The starting design is an antibody Fv that sits across one face of its target, an excinuclease ABC-like protein. Every structure and binding outcome described for this ranked series of variants comes from computation, and none from experiment.

Target sequence: MYFTYIIRCKDDSLYTGYTSNIVRRMNEHKLGINSKYTRAKGFEKLEVYFVTNTKSNAMKLEYYIKKLTRNKKLSIIKNPSILINLIDNKEDYIIGKEIEQLT

Starting design: VH: QVQLVQSGAEVKKPGASVKVSCKASGYTFTQGNVNWVRQATGQGLEWMGWMALGSRLKGYAQKFQGRVTMTRNTSISTAYMELSSLRSEDTAVYYCARGESSDGEIVGGGLEVWGQGTTVTVSS VL: QSVLTQPPSVSAAPGQKVTISCSGSSSDLAWLEFYWYQQLPGTAPKLLIYSNNKRPSGIPDRFSGSKSGTSATLGITGLQTGDEADYYCGTRDLSINYAVVFGGGTKLTVL

A model of the two together, with the target as the first chain:
Amino acid sequence: MYFTYIIRCKDDSLYTGYTSNIVRRMNEHKLGINSKYTRAKGFEKLEVYFVTNTKSNAMKLEYYIKKLTRNKKLSIIKNPSILINLIDNKEDYIIGKEIEQLT
Amino acid sequence: QVQLVQSGAEVKKPGASVKVSCKASGYTFTQGNVNWVRQATGQGLEWMGWMALGSRLKGYAQKFQGRVTMTRNTSISTAYMELSSLRSEDTAVYYCARGESSDGEIVGGGLEVWGQGTTVTVSS
Amino acid sequence: QSVLTQPPSVSAAPGQKVTISCSGSSSDLAWLEFYWYQQLPGTAPKLLIYSNNKRPSGIPDRFSGSKSGTSATLGITGLQTGDEADYYCGTRDLSINYAVVFGGGTKLTVL
Repeated sequence: MYFTYIIRCKDDSLYTGYTSNIVRRMNEHKLGINSKYTRAKGFEKLEVYFVTNTKSNAMKLEYYIKKLTRNKKLSIIKNPSILINLIDNKEDYIIGKEIEQLT
Repeated sequence: QVQLVQSGAEVKKPGASVKVSCKASGYTFTQGNVNWVRQATGQGLEWMGWMALGSRLKGYAQKFQGRVTMTRNTSISTAYMELSSLRSEDTAVYYCARGESSDGEIVGGGLEVWGQGTTVTVSS
Repeated sequence: QSVLTQPPSVSAAPGQKVTISCSGSSSDLAWLEFYWYQQLPGTAPKLLIYSNNKRPSGIPDRFSGSKSGTSATLGITGLQTGDEADYYCGTRDLSINYAVVFGGGTKLTVL
């Protein structure tokens, strides 16, 4: 299984990525490991993630999200169904349940 | 009122296959996901896999990979679990369970609604 | 894969309070939500607690849940003889196909 995600950084910037292991990747971002972006910006939280069966689908969705404006990304964070309804192959994706944010 | 009604008890020989059905009522079938859980007599709960009802996504427990197939027929609001190459160790009660009753596009969460269970006995 | 460890049994008298522990083996569990299920003799499991501490409709408030780090606790006050059941904690392992991970179960006896 593969995951495409949007995280919020401590400077309020948004970062998009994909992974085969969402919990491990969130721990890496929190610790500033294996990501120059979150090491420099600081990890704040996981905002949303999407699930698919293939690496190719996760990469395609990541590429699609990276081209969006900040305002569109913020709309997707508020209502993740917006993204699913914009893409042609929506049956290959599902919205992931929120992971409990460590406080 | 949301209900999951499973097919009746099955007796099978080793090497055969079994297909258990799980019919949903009282909600939109294509919302959420279905999980399959089994329990041998006097044992704990064992997760077998899940299937989304509104997308193509599914995941199997590694123990059952290659022997289990989960499918659905949305026109009759029914999910299926098929287990092949049966062994005596597969003797158990098989449950279907629906994930949380959200808007149907979310995977994860607890198992909110359970079927009554289907007893499968594998004996020579 | 995460392992959830529960005591095999607990007991208490009617009207008393009991707690059932669920100890996780993995630090990943700090990110994950815990669930609790009740299985009365001869019946299917029933969801008691979701998202660590929330009750589904119809579950009385004498059932409570909490999470601390990688561990969870089910609390039951005002014990009734009808509470005699097996209790399972559970979580989702997002690294393994959204696997549902169950604890081994705790048999509650009401004496």

Residues are numbered sequentially along each chain, not by an antibody scheme. Heavy-chain CDR-H2 lies against target Glu91 to Ile94, while Val107 of CDR-H3 pairs its backbone with target Ile95 and Lys97. Light-chain Trp31 rests on the target helix bearing Val23 and Asn27, and light-chain Tyr98 covers target Met1, Phe3, Tyr49 and Val51. Each trial mutates the best design so far, called the parent, and is compared with it.

Trial 1 makes heavy-chain Glu105Trp, which is expected to help. The glutamate hydrogen-bonds to target Ser81, whereas the tryptophan lies against target Ile84, Lys90 and Ile95 and pairs its backbone with that of Ile95. Heavy-chain Asp103 takes over the bond to target Ser81, and light-chain Arg92 gains a salt bridge to target Glu98. The indole probably suits this largely aliphatic patch better than a carboxylate does. The variant becomes the parent.

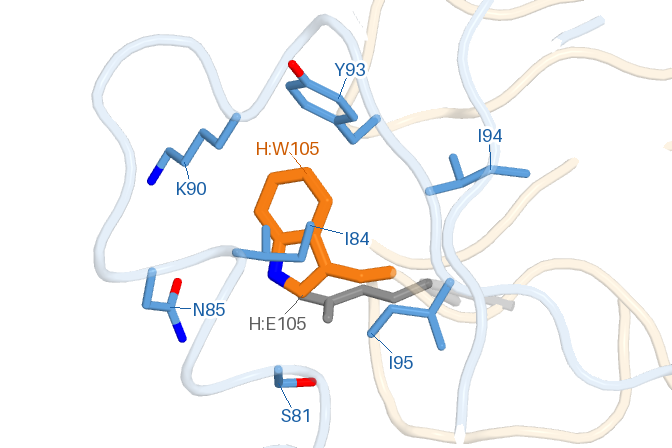
Heavy-chain Glu105Trp is shown with the old side chain in gray, the new one in orange, and target residues including Ser81, Ile84, Lys90 and Ile95 in blue. Each close-up shows one of several predicted models, with close polar atoms joined by dashes; a bond that most other predictions lack is treated as absent in the text.

In trial 2, heavy-chain Ile106Val and Gly109Lys with light-chain Leu94Tyr are expected to hurt. The shorter valine keeps target Ile95 but no longer reaches Lys97. The lysine forfeits the glycine's backbone hydrogen bond to target Glu98 and finds no lasting partner, while the tyrosine trades target Ile22 and Glu98 for Val23. Any of these losses could contribute, and the parent stays.

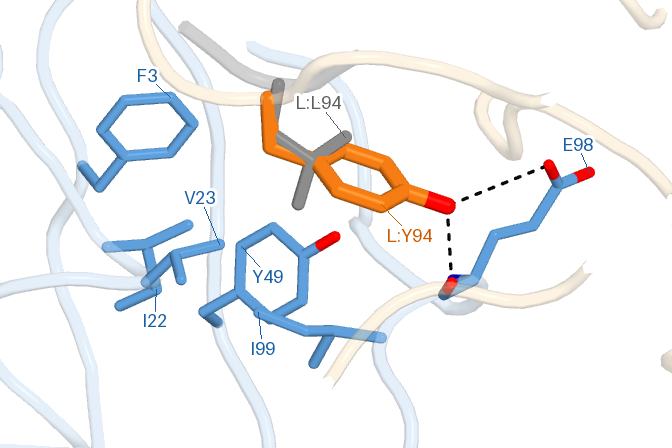
Light-chain Leu94Tyr is shown with target Ile22, Val23, Glu98 and Ile99.

Trial 3 combines heavy-chain Ser55Phe, Leu57Gln and Gly109Lys, and is expected to hurt greatly. In the parent, the serine touches target Glu91, the leucine nestles among target Thr52, Asn53 and Asp92 to Ile94, and the glycine bonds to target Glu98. The variant cannot be placed reliably on the target, so there are no new contacts to explain the result. It is discarded.

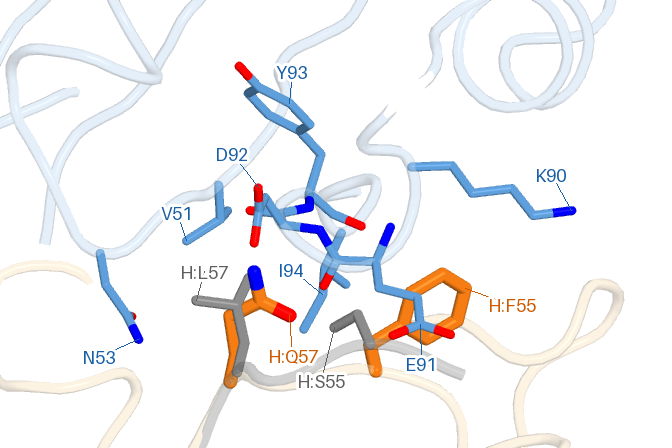
Heavy-chain Leu57Gln and Ser55Phe appear with target Asn53, Glu91, Tyr93 and Ile94.

Heavy-chain Ile106Tyr, in trial 4, is expected to make little difference. The ring covers target Ile95 and Lys97 just as the isoleucine does, so its extra bulk brings no new partner. Some contacts lapse elsewhere, including that of heavy-chain Trp50 with target Ile94. The parent is retained.

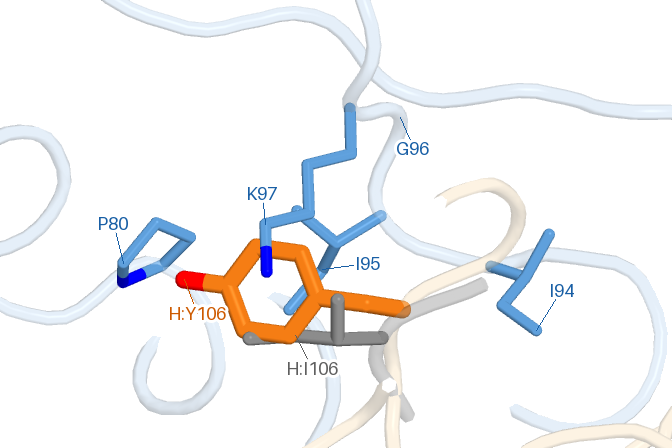
Heavy-chain Ile106Tyr is drawn with target Ile95, Gly96 and Lys97.

Trial 5, heavy-chain Leu57Val, is likewise expected to be neutral. Valine keeps target Thr52, Tyr93 and Ile94 but releases Asn53 and Asp92, and the backbone of neighbouring heavy-chain Lys58 now hydrogen-bonds to target Asn53. That bond may offset the lost packing. The parent is unchanged.

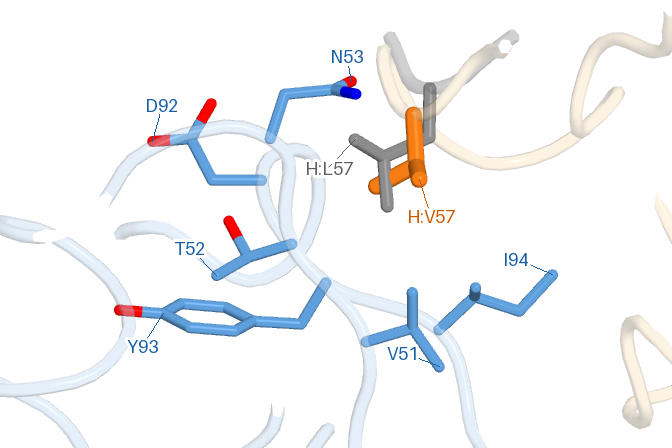
Heavy-chain Leu57Val is shown with target Thr52, Asn53, Tyr93 and Ile94.

Trial 6 pairs heavy-chain Leu57Val with Ile106Tyr, and together they are expected to help. Each side chain makes the contacts it makes alone, and heavy-chain Lys58 again bonds to target Asn53. Heavy-chain Val107 also recovers a backbone hydrogen bond to target Lys97 that the parent lacks. Since neither mutation suffices singly, the pair may let both loops settle more closely. Both are carried forward.

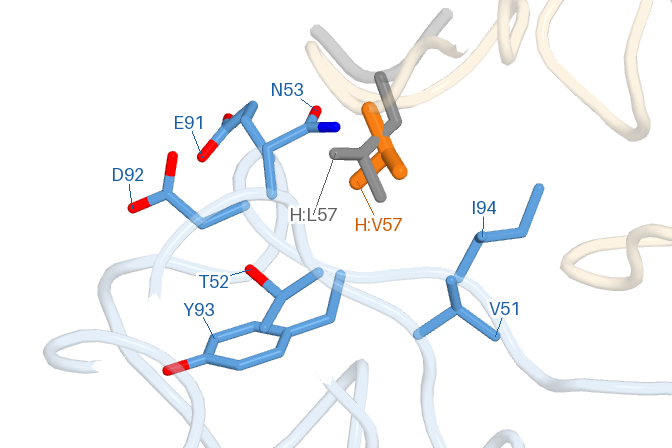
Heavy-chain Leu57Val appears with target Thr52, Asn53 and Glu91 to Ile94.

With light-chain Glu33His, trial 7 is expected to leave binding about the same. The glutamate sits near the like charges of target Glu98 and Glu100, whereas histidine touches and hydrogen-bonds to Glu100. The contacts do not explain why this brings no gain, and the mutation is not kept.

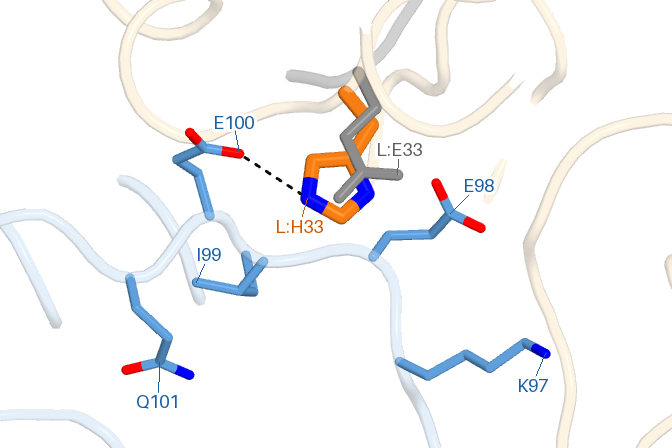
Light-chain Glu33His is drawn with target Glu98, Glu100 and Gln101.

Heavy-chain Gly54His joins light-chain Glu33Asp and Tyr98Phe in trial 8, a set expected to hurt. The glycine only grazes target Glu91, while the histidine reaches target Ile94. The aspartate meets target Gln101 but remains negative in an acidic neighbourhood. Phenylalanine preserves most of the tyrosine's packing but, lacking the hydroxyl, loses hydrogen bonds to target Tyr49 and the Lys97 backbone. That loss is a plausible cause, though not an isolated one, and the parent stands.

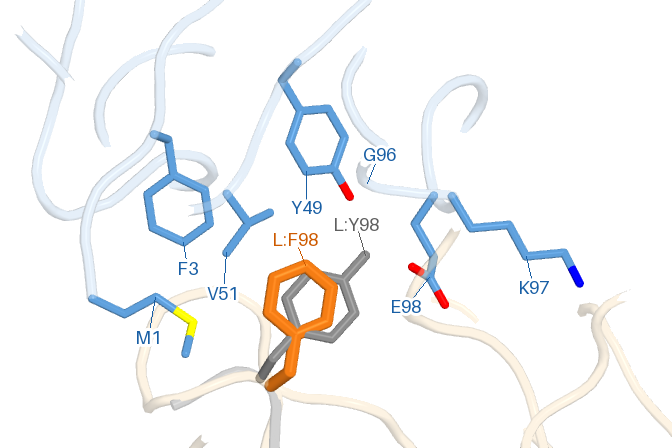
Light-chain Tyr98Phe is shown with target Met1, Phe3, Tyr49, Val51 and Lys97.

Trial 9 introduces light-chain Ser95Glu, which is expected to hurt. The serine scarcely reaches target Asn21, while the glutamate rests against it and forms a hydrogen bond. The added contact does not account for the result, although partly removing a charge from water could be costly. Serine is retained.

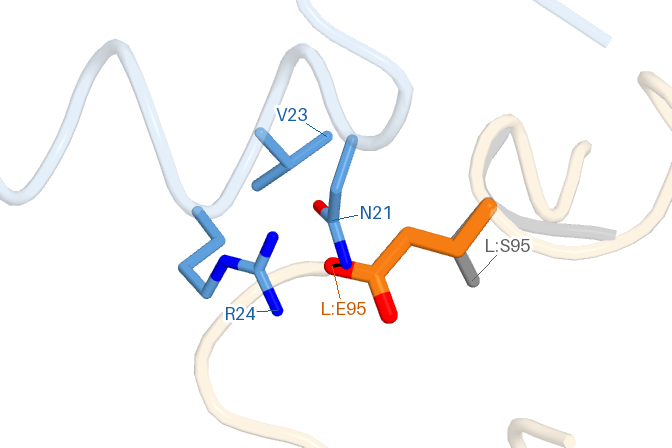
Light-chain Ser95Glu appears with target Asn21, Val23 and Arg24.

In trial 10, heavy-chain Ser55Lys and Val57His with light-chain Trp31Tyr are expected to hurt severely. The parent's serine bonds to the backbone of target Tyr93, its valine sits against target Thr52, Tyr93 and Ile94, and its tryptophan covers target Val23, Asn27 and Leu102. No dependable arrangement emerges for the variant, so crowding at CDR-H2 is only a conjecture. The parent stays.

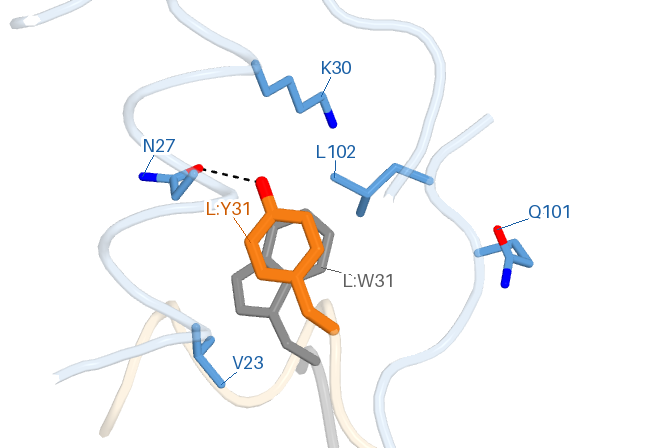
Light-chain Trp31Tyr is drawn with target Val23, Asn27, Lys30 and Leu102.

Trial 11 makes heavy-chain Arg56Asn, Val57Ile and Gly109Ser, which are expected to hurt substantially. Asparagine replaces the salt bridge to target Asp92 with a hydrogen bond, and isoleucine extends to target Asn53 and Asp92. Serine touches target Lys97 but loses the glycine's bond to Glu98. Heavy-chain Ser55 and Val107 also lose hydrogen bonds to the target backbone, suggesting that both loops are disturbed. None of the mutations is kept.

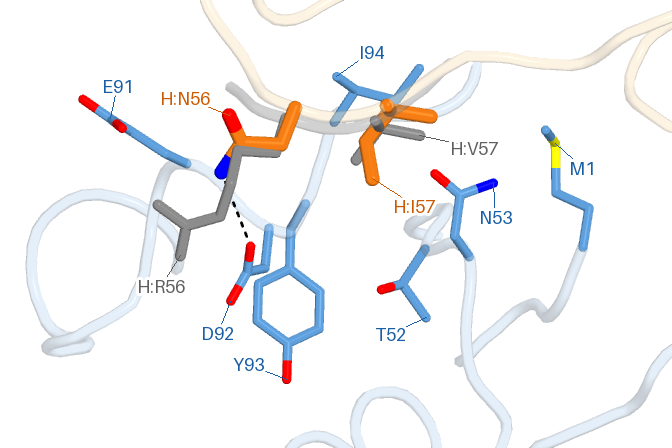
Heavy-chain Val57Ile and Arg56Asn are shown with target Asn53, Glu91, Asp92 and Tyr93.

Light-chain Asn97Pro, in trial 12, is expected to hurt. Proline lies against target Met1 and Phe3, where asparagine merely brushes Met1, but adjacent light-chain Tyr98 loses its own contact with target Phe3. The rigid ring may gain its place at its neighbour's expense, and the parent is retained.

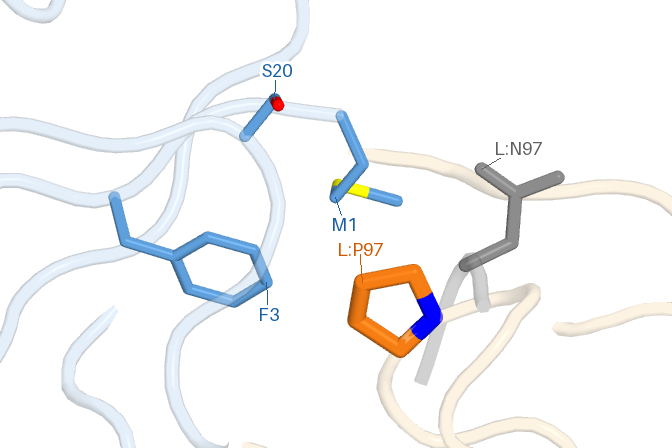
Light-chain Asn97Pro appears with target Met1, Phe3 and Ser20, with the old binder superimposed on the new pose.

Trial 13 tests heavy-chain Ala52Val, and this too is expected to hurt. Valine turns a marginal contact with target Ile94 into firm packing. However, heavy-chain Ser55 loses its bond to target Tyr93, heavy-chain Val57 leaves target Thr52, and light-chain Tyr98 no longer rests on target Tyr49. The added bulk probably shifts CDR-H2, and alanine stays.

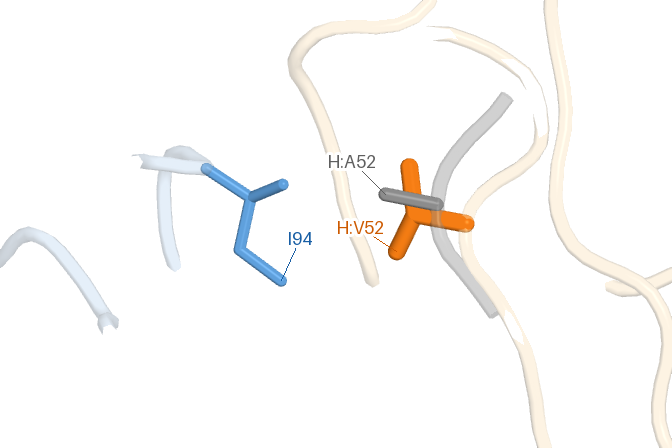
Heavy-chain Ala52Val is drawn with target Ile94.

In trial 14, light-chain Glu33Arg is expected to help. Arginine only skims target Glu98, Ile99 and Glu100, but it puts a positive charge where the parent holds a negative one beside these acids. Light-chain Leu32 also gains contact with target Val23. Attraction at a distance is a likely explanation, and would fit the lack of benefit from the mostly uncharged histidine. This variant becomes the parent.

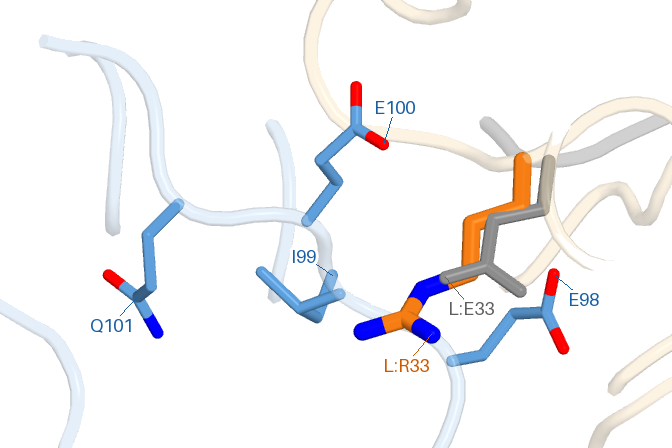
Light-chain Glu33Arg is shown with target Glu98, Ile99 and Glu100.

For heavy-chain Arg56Asn, trial 15, no appreciable change is expected. The salt bridges to target Glu91 and Asp92 disappear, while the backbone pairing with Glu91 survives. This position therefore seems to contribute chiefly through its main chain, and the mutation alone is unlikely to explain trial 11. Arginine is retained.

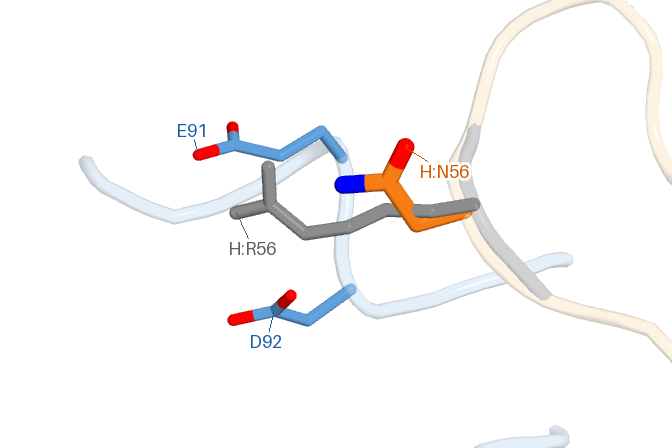
Heavy-chain Arg56Asn appears with target Glu91 and Asp92.

Trial 16 combines heavy-chain Val57Ile and Val107Pro with light-chain Leu29Phe, and is expected to hurt greatly. Proline still touches target Ile94, but it has no amide hydrogen, and the backbone pairing with target Ile95 and Lys97 is lost. Isoleucine again reaches target Asn53 and Asp92 as heavy-chain Ser55 loses its bond to target Tyr93. Light-chain position 29 has no stable target contact either way. Both heavy-chain mutations are plausible causes, and the parent stands.

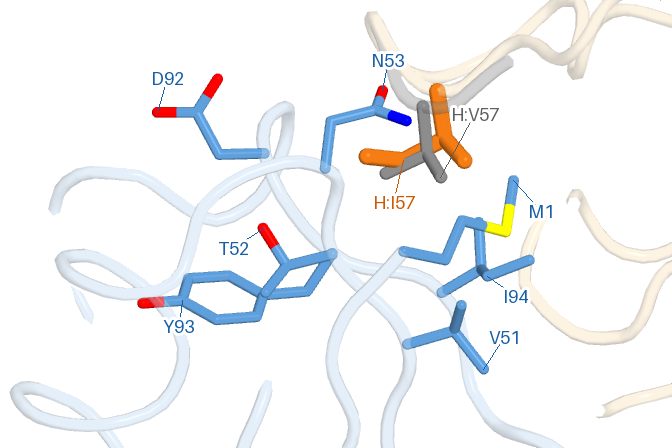
Heavy-chain Val57Ile is drawn with target Thr52, Asn53, Asp92 and Tyr93.

Heavy-chain Asn33Thr and light-chain Asp28Phe and Ala30Val make up trial 17, which is expected to help. The aspartate touches only target Val23, whereas phenylalanine spreads along the helix to Arg24 and Asn27, and light-chain Trp31 regains a hydrogen bond to target Asn27. The threonine newly grazes target Ile94, and the valine, like the alanine, remains peripheral to target Glu100 and Leu102. Broader helix coverage may be responsible, but no variant separates the mutations. All are carried forward.

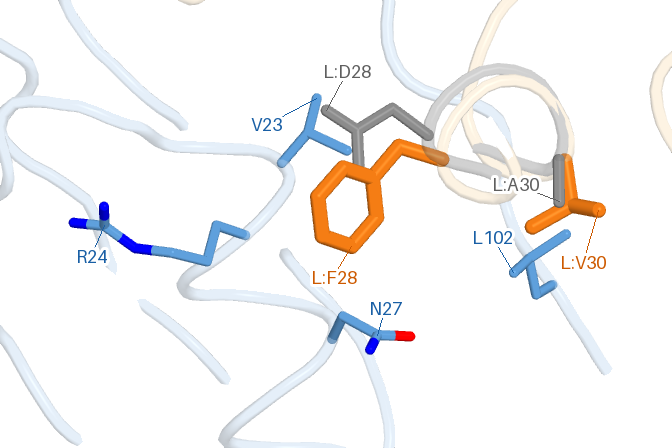
Light-chain Asp28Phe and Ala30Val are shown with target Val23, Arg24, Asn27 and Leu102.

In trial 18, heavy-chain Ser55Ile and Val57Leu with light-chain Asn52Arg are expected to hurt severely. Isoleucine gains target Ile94 but loses the serine's bond to the target Tyr93 backbone. Leucine reaches target Asn53, while heavy-chain Lys58 loses its bond there. Arginine converts a hydrogen bond with target Glu100 into a salt bridge. The lost CDR-H2 hydrogen bonds may outweigh these gains, and the variant is discarded.

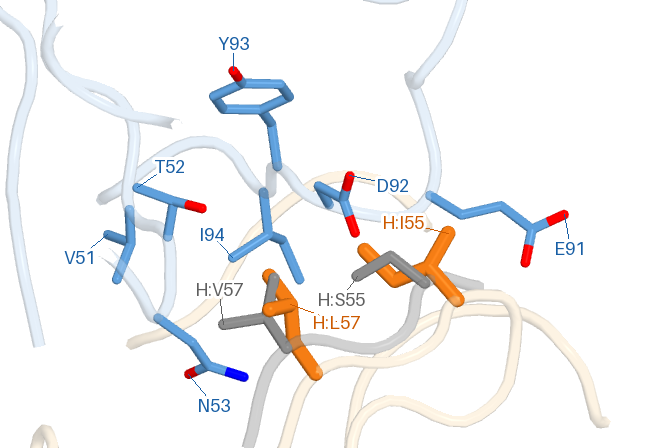
Heavy-chain Val57Leu and Ser55Ile appear with target Asn53, Glu91, Tyr93 and Ile94.

The best design overall is that of trial 17, which has a confidently modelled interface and is predicted to bind far better than the start. It carries heavy-chain Asn33Thr, Leu57Val, Glu105Trp and Ile106Tyr, and light-chain Asp28Phe, Ala30Val and Glu33Arg.

Final design: VH: QVQLVQSGAEVKKPGASVKVSCKASGYTFTQGTVNWVRQATGQGLEWMGWMALGSRVKGYAQKFQGRVTMTRNTSISTAYMELSSLRSEDTAVYYCARGESSDGWYVGGGLEVWGQGTTVTVSS VL: QSVLTQPPSVSAAPGQKVTISCSGSSSFLVWLRFYWYQQLPGTAPKLLIYSNNKRPSGIPDRFSGSKSGTSATLGITGLQTGDEADYYCGTRDLSINYAVVFGGGTKLTVL

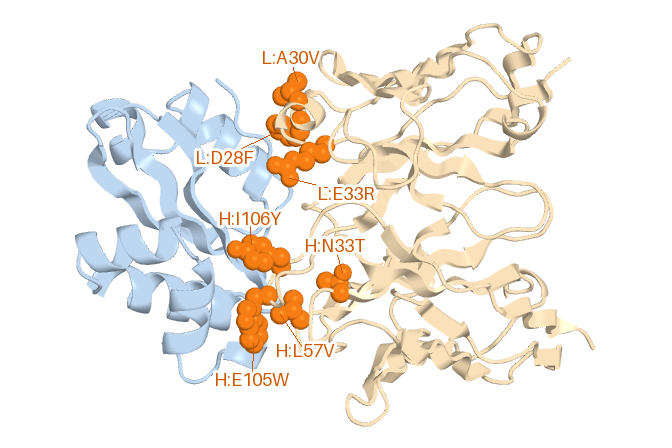
The final complex is shown with the target in pale blue, the binder in pale orange, and side chains that differ from the start as orange spheres.

Against this target, the predictions favor a CDR-H3 whose backbone bonds to target Ile95, Lys97 and Glu98, with tryptophan at heavy-chain position 105 covering the aliphatic patch, valine at 107 and glycine at 109. In CDR-H2 they favor compact residues: heavy-chain Ala52, Ser55 and Val57, the last in partnership with Tyr106 of CDR-H3. The preferred light chain lays the aromatic rings of its Phe28 and Trp31 on the target helix, keeps the hydroxyl of its Tyr98, and presents its Arg33 to target Glu98 and Glu100.

The predictions disfavor valine at heavy-chain position 52, glutamate at light-chain position 95 and proline at light-chain position 97. On the less certain evidence of combined mutations, they also disfavor bulkier residues at heavy-chain positions 55 and 57, proline at 107 and replacement of the glycine at 109. Added packing is generally not expected to help when it costs hydrogen bonds involving either partner's backbone.